A phenylalanine on a strand, with a tyrosine for company, gives an aromatic character to this site on an aspartyl protease from Gammaproteobacteria. The site also includes acidic side chains and a strand rich in valine and isoleucine.

The target sequence, which may be one domain of the protein: MIKGYFNLRGELFFDIELKATDSSIVIVNALLDTGFTDWLAMNIQDIDSLGWSCIKTQEKQTAGGIIEFNHYAGTVFFDNQEMTIPVIGGGEFTHVLMGLQWLNNRRLVVDRKMDLLTLT

The starting design, a minibinder of 74 residues: RRDPAFLLRRGDRYFLDIDRDENGEERIVELPLSEEAARRLRRAPLDVWFDLEADGREFRVRRLKNGKYIIEEA

In silico complex, binder last:
């Protein structure tokens, strides 16, 4: 059972560990965003500090203009497991975002009445 | 006076790396953490200031939603 926590606004957070290329493990608090359909998104500056190599760059047109996304393969630890996952880097990200892929074969419990956030 | 910081581990040891920018020169000040200090950082609620003792020094620390901490030496 992995325990998460809520912030003052009631947003859903879990800790994950990011393996930098120098083998240091950076511990971050990640926002679970059920509207995000991939694995992980984070600020490009923070990814560069980890030393992960950009696989490709993609530009997308939005109503607010053109935005740039970089794609990486990142190594993370979660629930005592090391895994390599796709990571999206962007200059506009103010959080480390966890997407729906983290819920595969897991039960998410969000109980604001009991102040309980878990993944099992 | 207030610096961004991040929590990392190497094996079983934990560190708080403080990113200082003095006169355009960036440097990392790395503080070794006790198990208790690391646990307190990992369990800290977001956006709440708390006191932390590390490497014989006293700090005020706030856990940020961007995956880092902001730190101020007392």
């Amino acid at each position: 059972m992995i325990k998460g926590y809520f912030n003052l606004r009631g947003e859903l957070f879990f800790d994950i560990e990011l393996k930098a290329t120098d083998s240091s493990i950076v511990i971050v608090n990640a926002l679970l965003d059920t509207g995000f359909t991939d694995w992980l998104a984070m600020n490009i500056q923070d990814i560069d500090s980890l030393g992960w190599s950009c696989i490709k760059t993609q530009e997308k047109q939005t109503a607010g203009g053109i935005i740039e996304f970089n794609h990486y393969a990142g190594t993370v630890f979660f629930d005592n497991q090391e895994m390599t996952i796709p990571v999206i880097g962007g200059g506009e990200f103010t959080h480390v975002l966890m997407g729906l892929q983290w819920l595969n074969n897991r039960r998410l419990v969000v109980d604001r009445k009991m102040d309980l956030l878990t993944l099992t | 006076r207030r610096d961004p910081a991040f929590l990392l581990r190497r094996g079983d040891r934990y560190f708080l790396d403080i990113d200082r920018d003095e006169n355009g020169e960036e440097r990392i000040v790395e503080l070794p953490l006790s198990e208790e200090a690391a646990r307190r950082l990992r369990r800290a609620p977001l956006d709440v200031w708390f006191d932390l003792e590390a490497d014989g020094r006293e700090f005020r620390v706030r856990r940020l939603k961007n995956g880092k901490y902001i730190i101020e030496e007392a």

All structures here are computed, and every effect on binding is a judgment drawn from the modelled interface, not a measurement.

The first trial is R63I. The binder's Arg63, on its fifth strand, hydrogen-bonds to target Tyr5, forms a salt bridge with Asp15 and rests against Asn29. The replacement is predicted to impair binding severely, and the starting design is kept. The variant cannot be placed on the target with confidence. A likely reason is that isoleucine has neither the charge nor the hydrogen-bond donors of arginine's side chain.

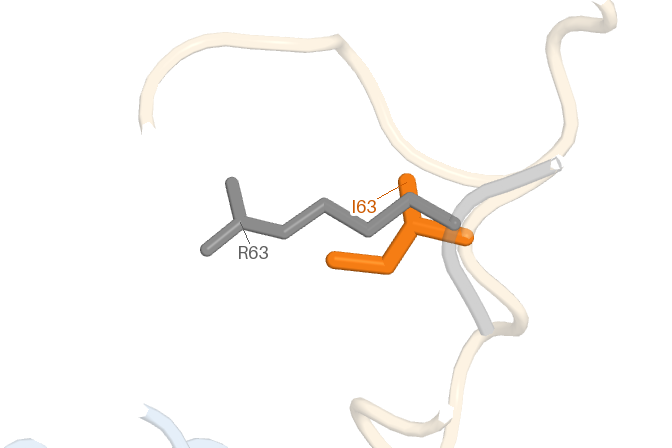
R63I, with the old binder laid onto the new pose, the old side chain gray and the new one orange; target residues, blue in close-ups, are too distant to be drawn here. The close-ups each come from a single predicted structure, whose polar contacts are dashed; the text goes by what most predictions agree on, which may be fewer bonds.

Next comes L8I, in the binder's first strand, where Leu8 lies against target Val26. A large improvement in binding is predicted, making this the best design so far. Ile8 touches the same valine, so the contacts alone do not explain the gain. Its neighbours, binder Leu7 and Arg9, make backbone hydrogen bonds to target Ile27 and Ile25. Isoleucine branches at its beta carbon and favors an extended backbone, which may steady this strand pairing.

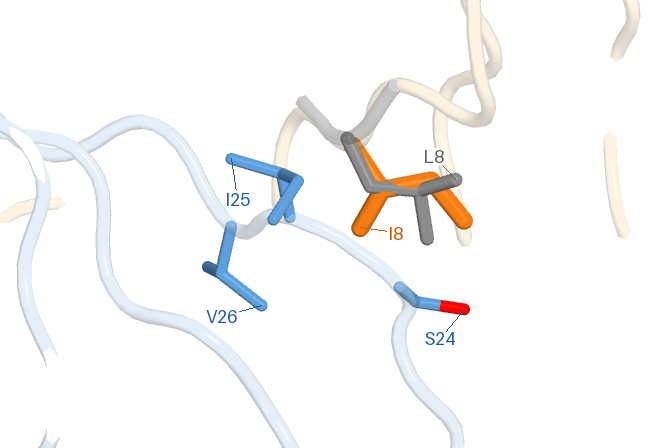
L8I beside target Ser24, Ile25 and Val26.

With Ile8 in place, L46E alters a binder loop whose leucine sits against target Tyr5 and Phe13. This is predicted to impair binding greatly, so Leu46 stays. Glu46 only grazes target Asn7. New polar contacts appear elsewhere, but binder Arg63 cedes its salt bridge with target Asp15 to binder Arg42. A carboxylate, which prefers water, is probably a poor cover for aromatic rings.

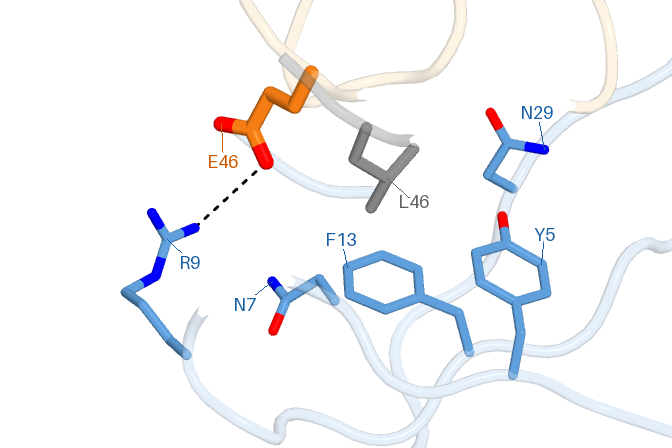
L46E with target Tyr5, Asn7, Arg9, Phe13 and Asn29.

F6L+R20V changes the binder's first and second strands. Phe6 leans on target Val26, while Arg20 has no lasting contact with the target. The pair is predicted to improve binding, and both replacements are carried forward. Leu6 still meets Val26, Val20 likewise has no steady partner, and binder Arg9 loses its contact with target Ile27. Leucine may fit more easily, or valine may stabilize its own strand, but the trial cannot assign the credit.

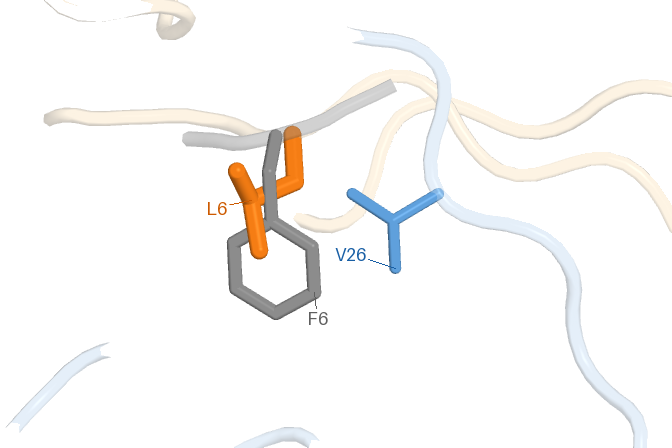
F6L next to target Val26.

R63L puts leucine in place of the binder arginine that engages target Tyr5 and Asp15. Compared with the best design so far, it is predicted to impair binding sharply and is dropped. No reliable arrangement of the complex emerges. Since leucine fares as isoleucine does, the missing polar end of arginine seems to matter more than the shape of its substitute.

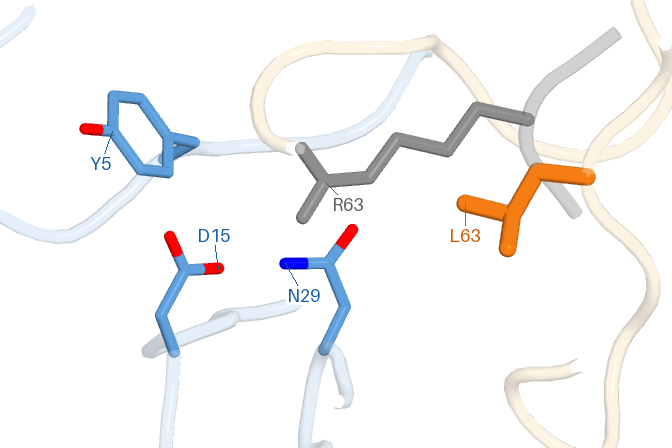
R63L with target Tyr5, Asp15 and Asn29.

L46V shortens the binder side chain that covers target Tyr5 and Phe13. The prediction is heavily impaired binding, and leucine is retained. Val46 merely brushes target Asn29, and binder Leu64 loses its backbone hydrogen bond to that residue. Being hydrophobic is apparently not enough here: the side chain must also reach the rings.

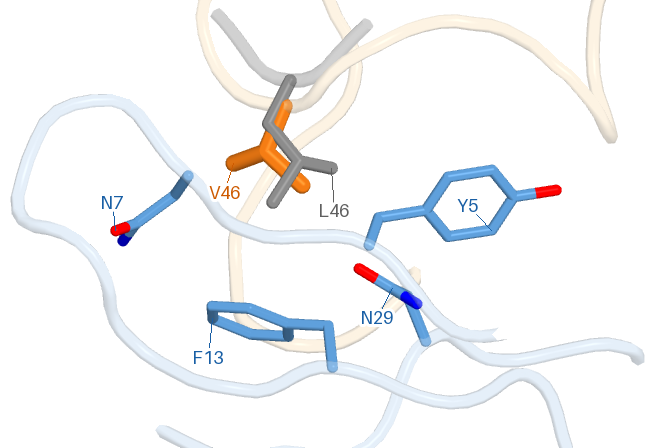
L46V among target Tyr5, Asn7, Phe13 and Asn29.

In I8W, tryptophan takes over from the binder isoleucine that touches target Val26. It is predicted to impair binding severely, leaving Ile8 in place. The binder's position becomes uncertain, so no new contacts can be read. The bulky indole may crowd the seam where the two strands pair.

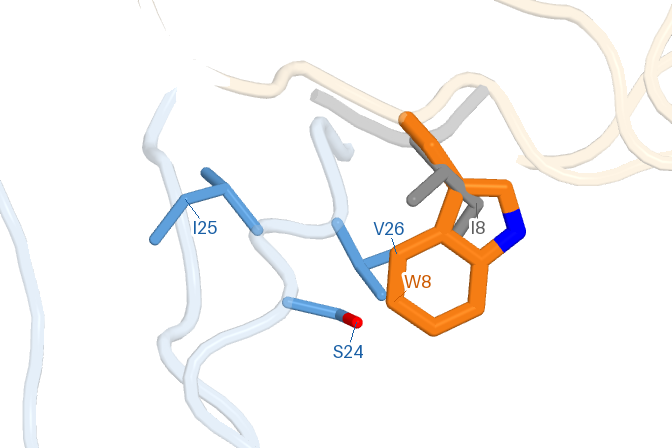
I8W alongside target Ser24, Ile25 and Val26.

I8F+L46I changes both the binder's Ile8, against target Val26, and its Leu46, against target Tyr5 and Phe13. Together they are predicted to impair binding greatly, and neither is kept. There is no trustworthy model of the complex. Phenylalanine could be too large at the strand, or isoleucine the wrong shape for the aromatic patch, and the two effects cannot be separated.

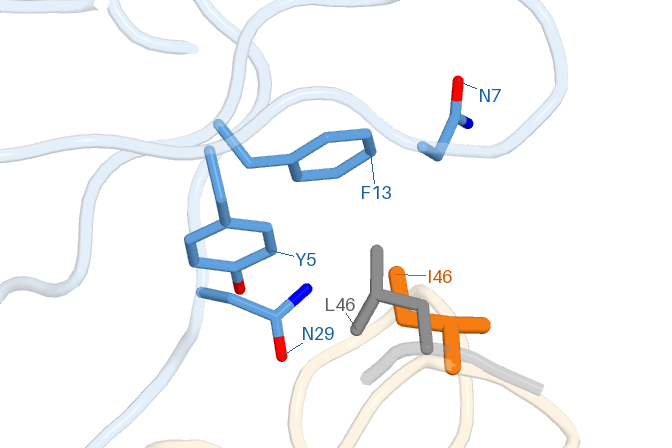
L46I with target Tyr5, Asn7, Phe13 and Asn29.

R42F lies in the binder's first helix, where Arg42 makes only glancing contact with target Asp15 and Ile27. Binding is predicted to be strongly impaired, so the arginine remains. Phe42 still skims Asp15, and so small a change in contacts does not account for the outcome. One possibility is that a positive charge near the target's acidic residues helps even without a steady salt bridge.

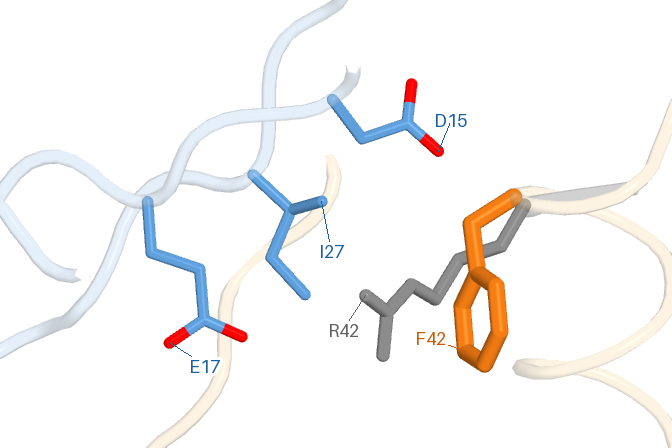
R42F near target Asp15, Glu17 and Ile27.

I8A+R42A trims two binder side chains to methyl groups: Ile8, which rests on target Val26, and Arg42, at the fringe of target Asp15 and Ile27. This trial is predicted to impair binding by a wide margin and is set aside. The binder finds no well-defined placement. Lost packing, weaker strand preference and lost charge could each contribute.

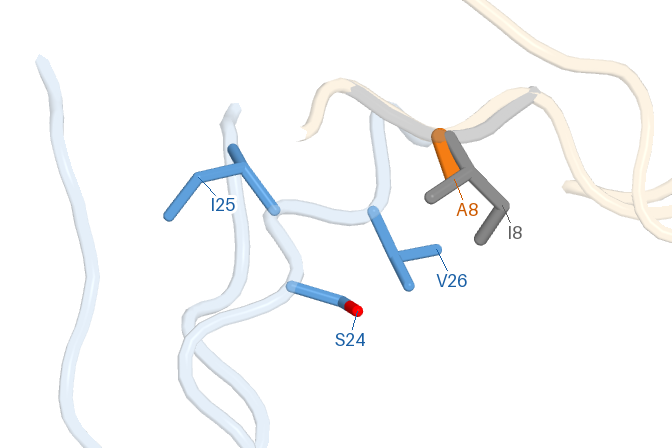
I8A with target Ser24, Ile25 and Val26.

I8S+K65Y combines a replacement at the binder's contact with target Val26 and another in a binder loop. There, Lys65 forms a salt bridge with target Glu11, lies against Phe13 and His95, and makes a backbone hydrogen bond with Asn29, while sitting near the like charge of the target's Arg9. The combination is predicted to impair binding severely and is not adopted.

Ser8 hardly reaches target Ile25, Val26 and Ile27. Tyr65 keeps the Asn29 and His95 contacts and adds target Asn7, but gives up Glu11 and Phe13. A small polar serine plausibly suits the hydrophobic strand poorly, though tyrosine may share the blame.

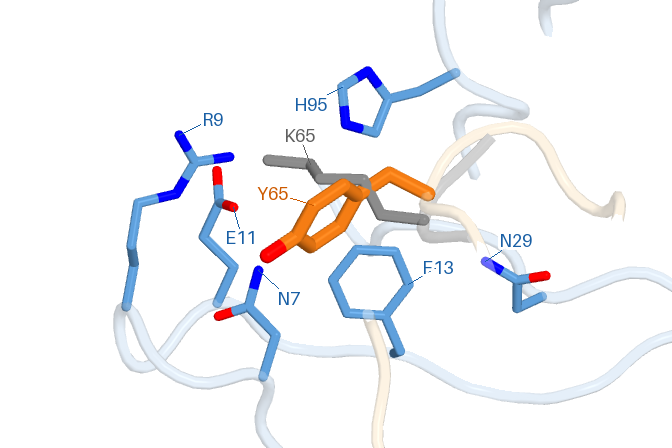
K65Y amid target Asn7, Arg9, Glu11, Phe13, Asn29 and His95.

R63T+K65Y makes the same replacement of binder Lys65, beside target Phe13 and His95, and also changes the arginine that bonds to target Tyr5 and Asp15. A large impairment of binding is predicted, so the best design so far stands. Thr63 scarcely meets target Asn29, while Tyr65 lies on Phe13 and His95. Binder Leu46 comes away from target Tyr5, and binder Arg42 picks up Asp15. The result fits the other losses of Arg63, although tyrosine's own effect is not isolated.

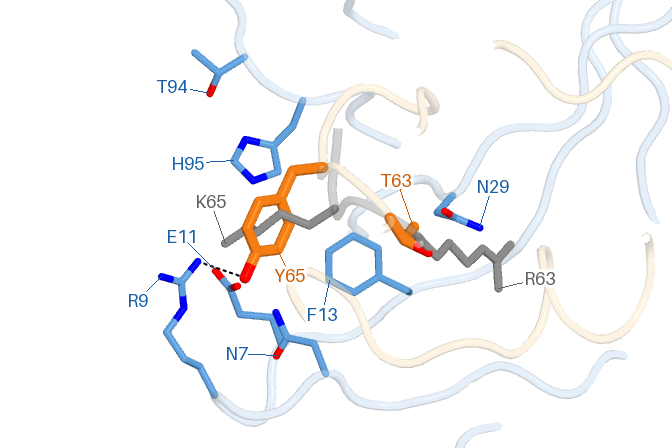
R63T+K65Y with target Asn7, Arg9, Glu11, Phe13, Asn29, Thr94 and His95.

K65T puts a short, neutral side chain in place of the binder lysine that pairs with target Glu11 and sits near target Arg9. It is predicted to improve binding and joins the best design so far. Thr65 keeps the contact with target Phe13 and the backbone bond to Asn29, and now hydrogen-bonds to His95. Binder Leu46 also gains contact with target Asn7. The new hydrogen bond and relief from charge repulsion probably outweigh the lost salt bridge, a reminder to consider all of a charged residue's neighbours.

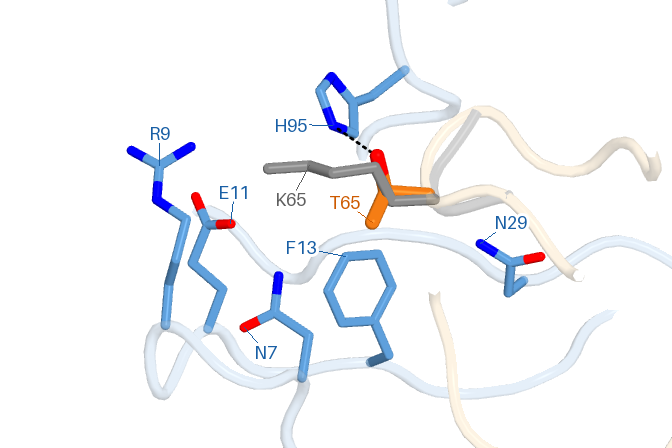
K65T surrounded by target Asn7, Arg9, Glu11, Phe13, Asn29 and His95.

L7H acts on binder Leu7, which meets target Ile27 through both side-chain packing and a backbone hydrogen bond. Histidine is predicted to impair binding greatly and is discarded. The modelled placement is too doubtful to interpret. Histidine could in principle make the same backbone bond, so its polar ring, a poor partner for isoleucine, is the likelier problem.

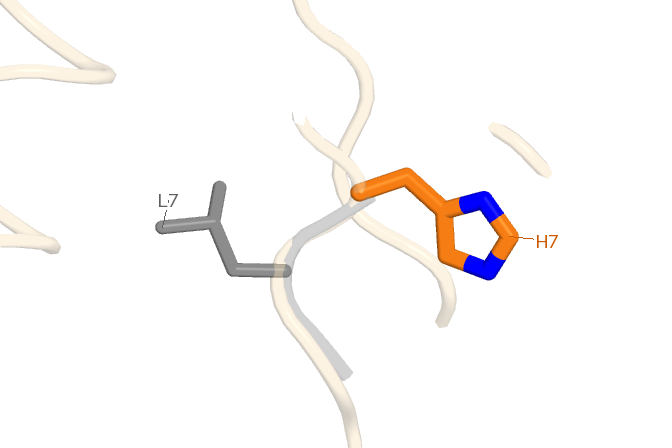
L7H, with the old binder laid onto the new pose and no target residue near enough to draw.

L7Q offers target Ile27 a flexible amide instead of the same binder leucine. Binding is again predicted to be far weaker, and Leu7 is kept. This complex also lacks a dependable geometry. With two differently shaped polar residues faring alike, the strand pairing appears to need hydrophobic support.

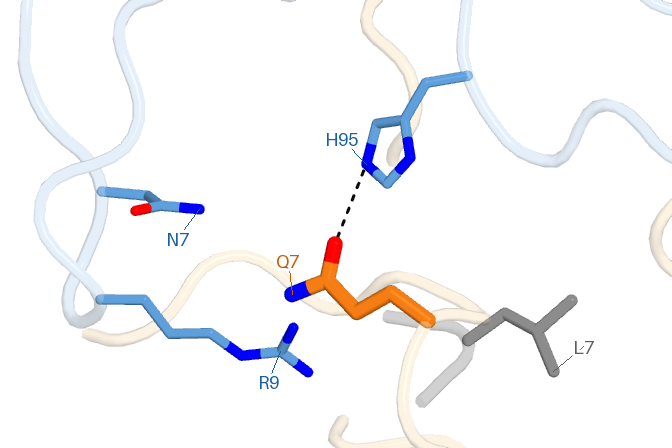
L7Q, with the old binder laid onto the new pose and target Asn7, Arg9 and His95 drawn.

L7V+R9Y replaces binder Leu7, the partner of target Ile27, along with binder Arg9. That arginine forms a salt bridge with target Glu17 and meets Ile25 through packing and a backbone hydrogen bond. The pair is predicted to impair binding severely, and both are left out. No convincing placement results. Valine's shorter reach, the missing charge or both may be responsible.

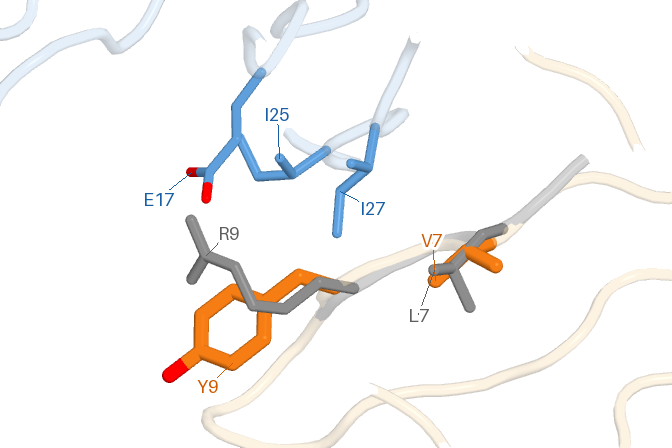
L7V+R9Y with target Glu17, Ile25 and Ile27.

L6S exchanges the binder's Leu6, which lies against target Val26, for a small polar residue. Binding is predicted to be essentially unchanged, and Leu6 stays. Ser6 only brushes Val26, suggesting that packing from this position contributes little, perhaps because binder Ile8 already covers that valine.

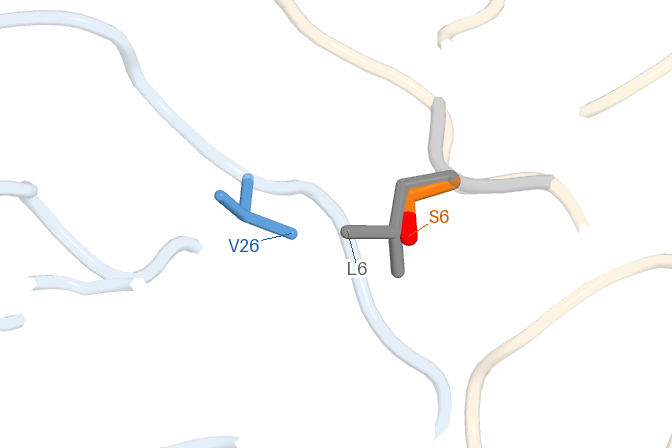
L6S beside target Val26.

The best design overall carries F6L+L8I+R20V+K65T. It has a confidently modelled interface and is predicted to bind far better than the start.

Its sequence: RRDPALLIRRGDRYFLDIDVDENGEERIVELPLSEEAARRLRRAPLDVWFDLEADGREFRVRRLTNGKYIIEEA

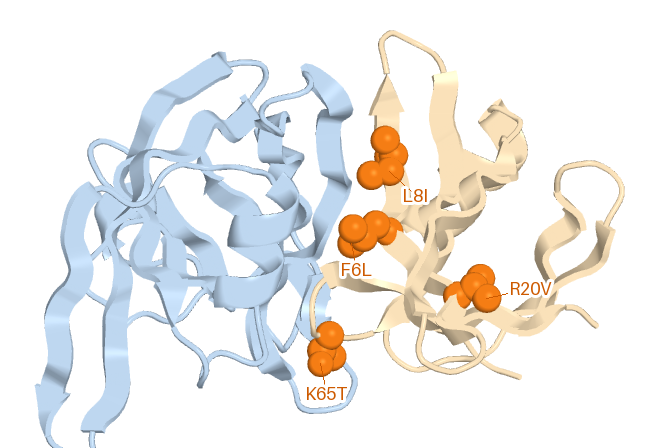
The whole final complex, with the target pale blue, the binder pale orange and the side chains that differ from the start as orange spheres.

The predictions favor a binder that pairs a strand with target Ile25 through Ile27 and supports it with hydrophobic side chains of the right shape: leucine at binder position 7 and isoleucine at 8. Position 6 is more forgiving. At target Tyr5 and Phe13, they favor the reach of binder Leu46, with a small, neutral hydrogen-bonding residue, Thr65, beside target His95.

They also favor positive charge toward the target's acids, most clearly binder Arg63 at Asp15, with binder Arg42 nearby. Binder Arg9 and Lys68 pair with target Glu17 and Asp46, though neither is tested alone. The binder choices to avoid, by these predictions, are polar residues at 7, tryptophan at 8, a short or acidic side chain at 46, phenylalanine at 42 and hydrophobic substitutes at 63. Small residues or phenylalanine at 8, and tyrosine at 65, are also suspect, but that evidence comes only from paired replacements.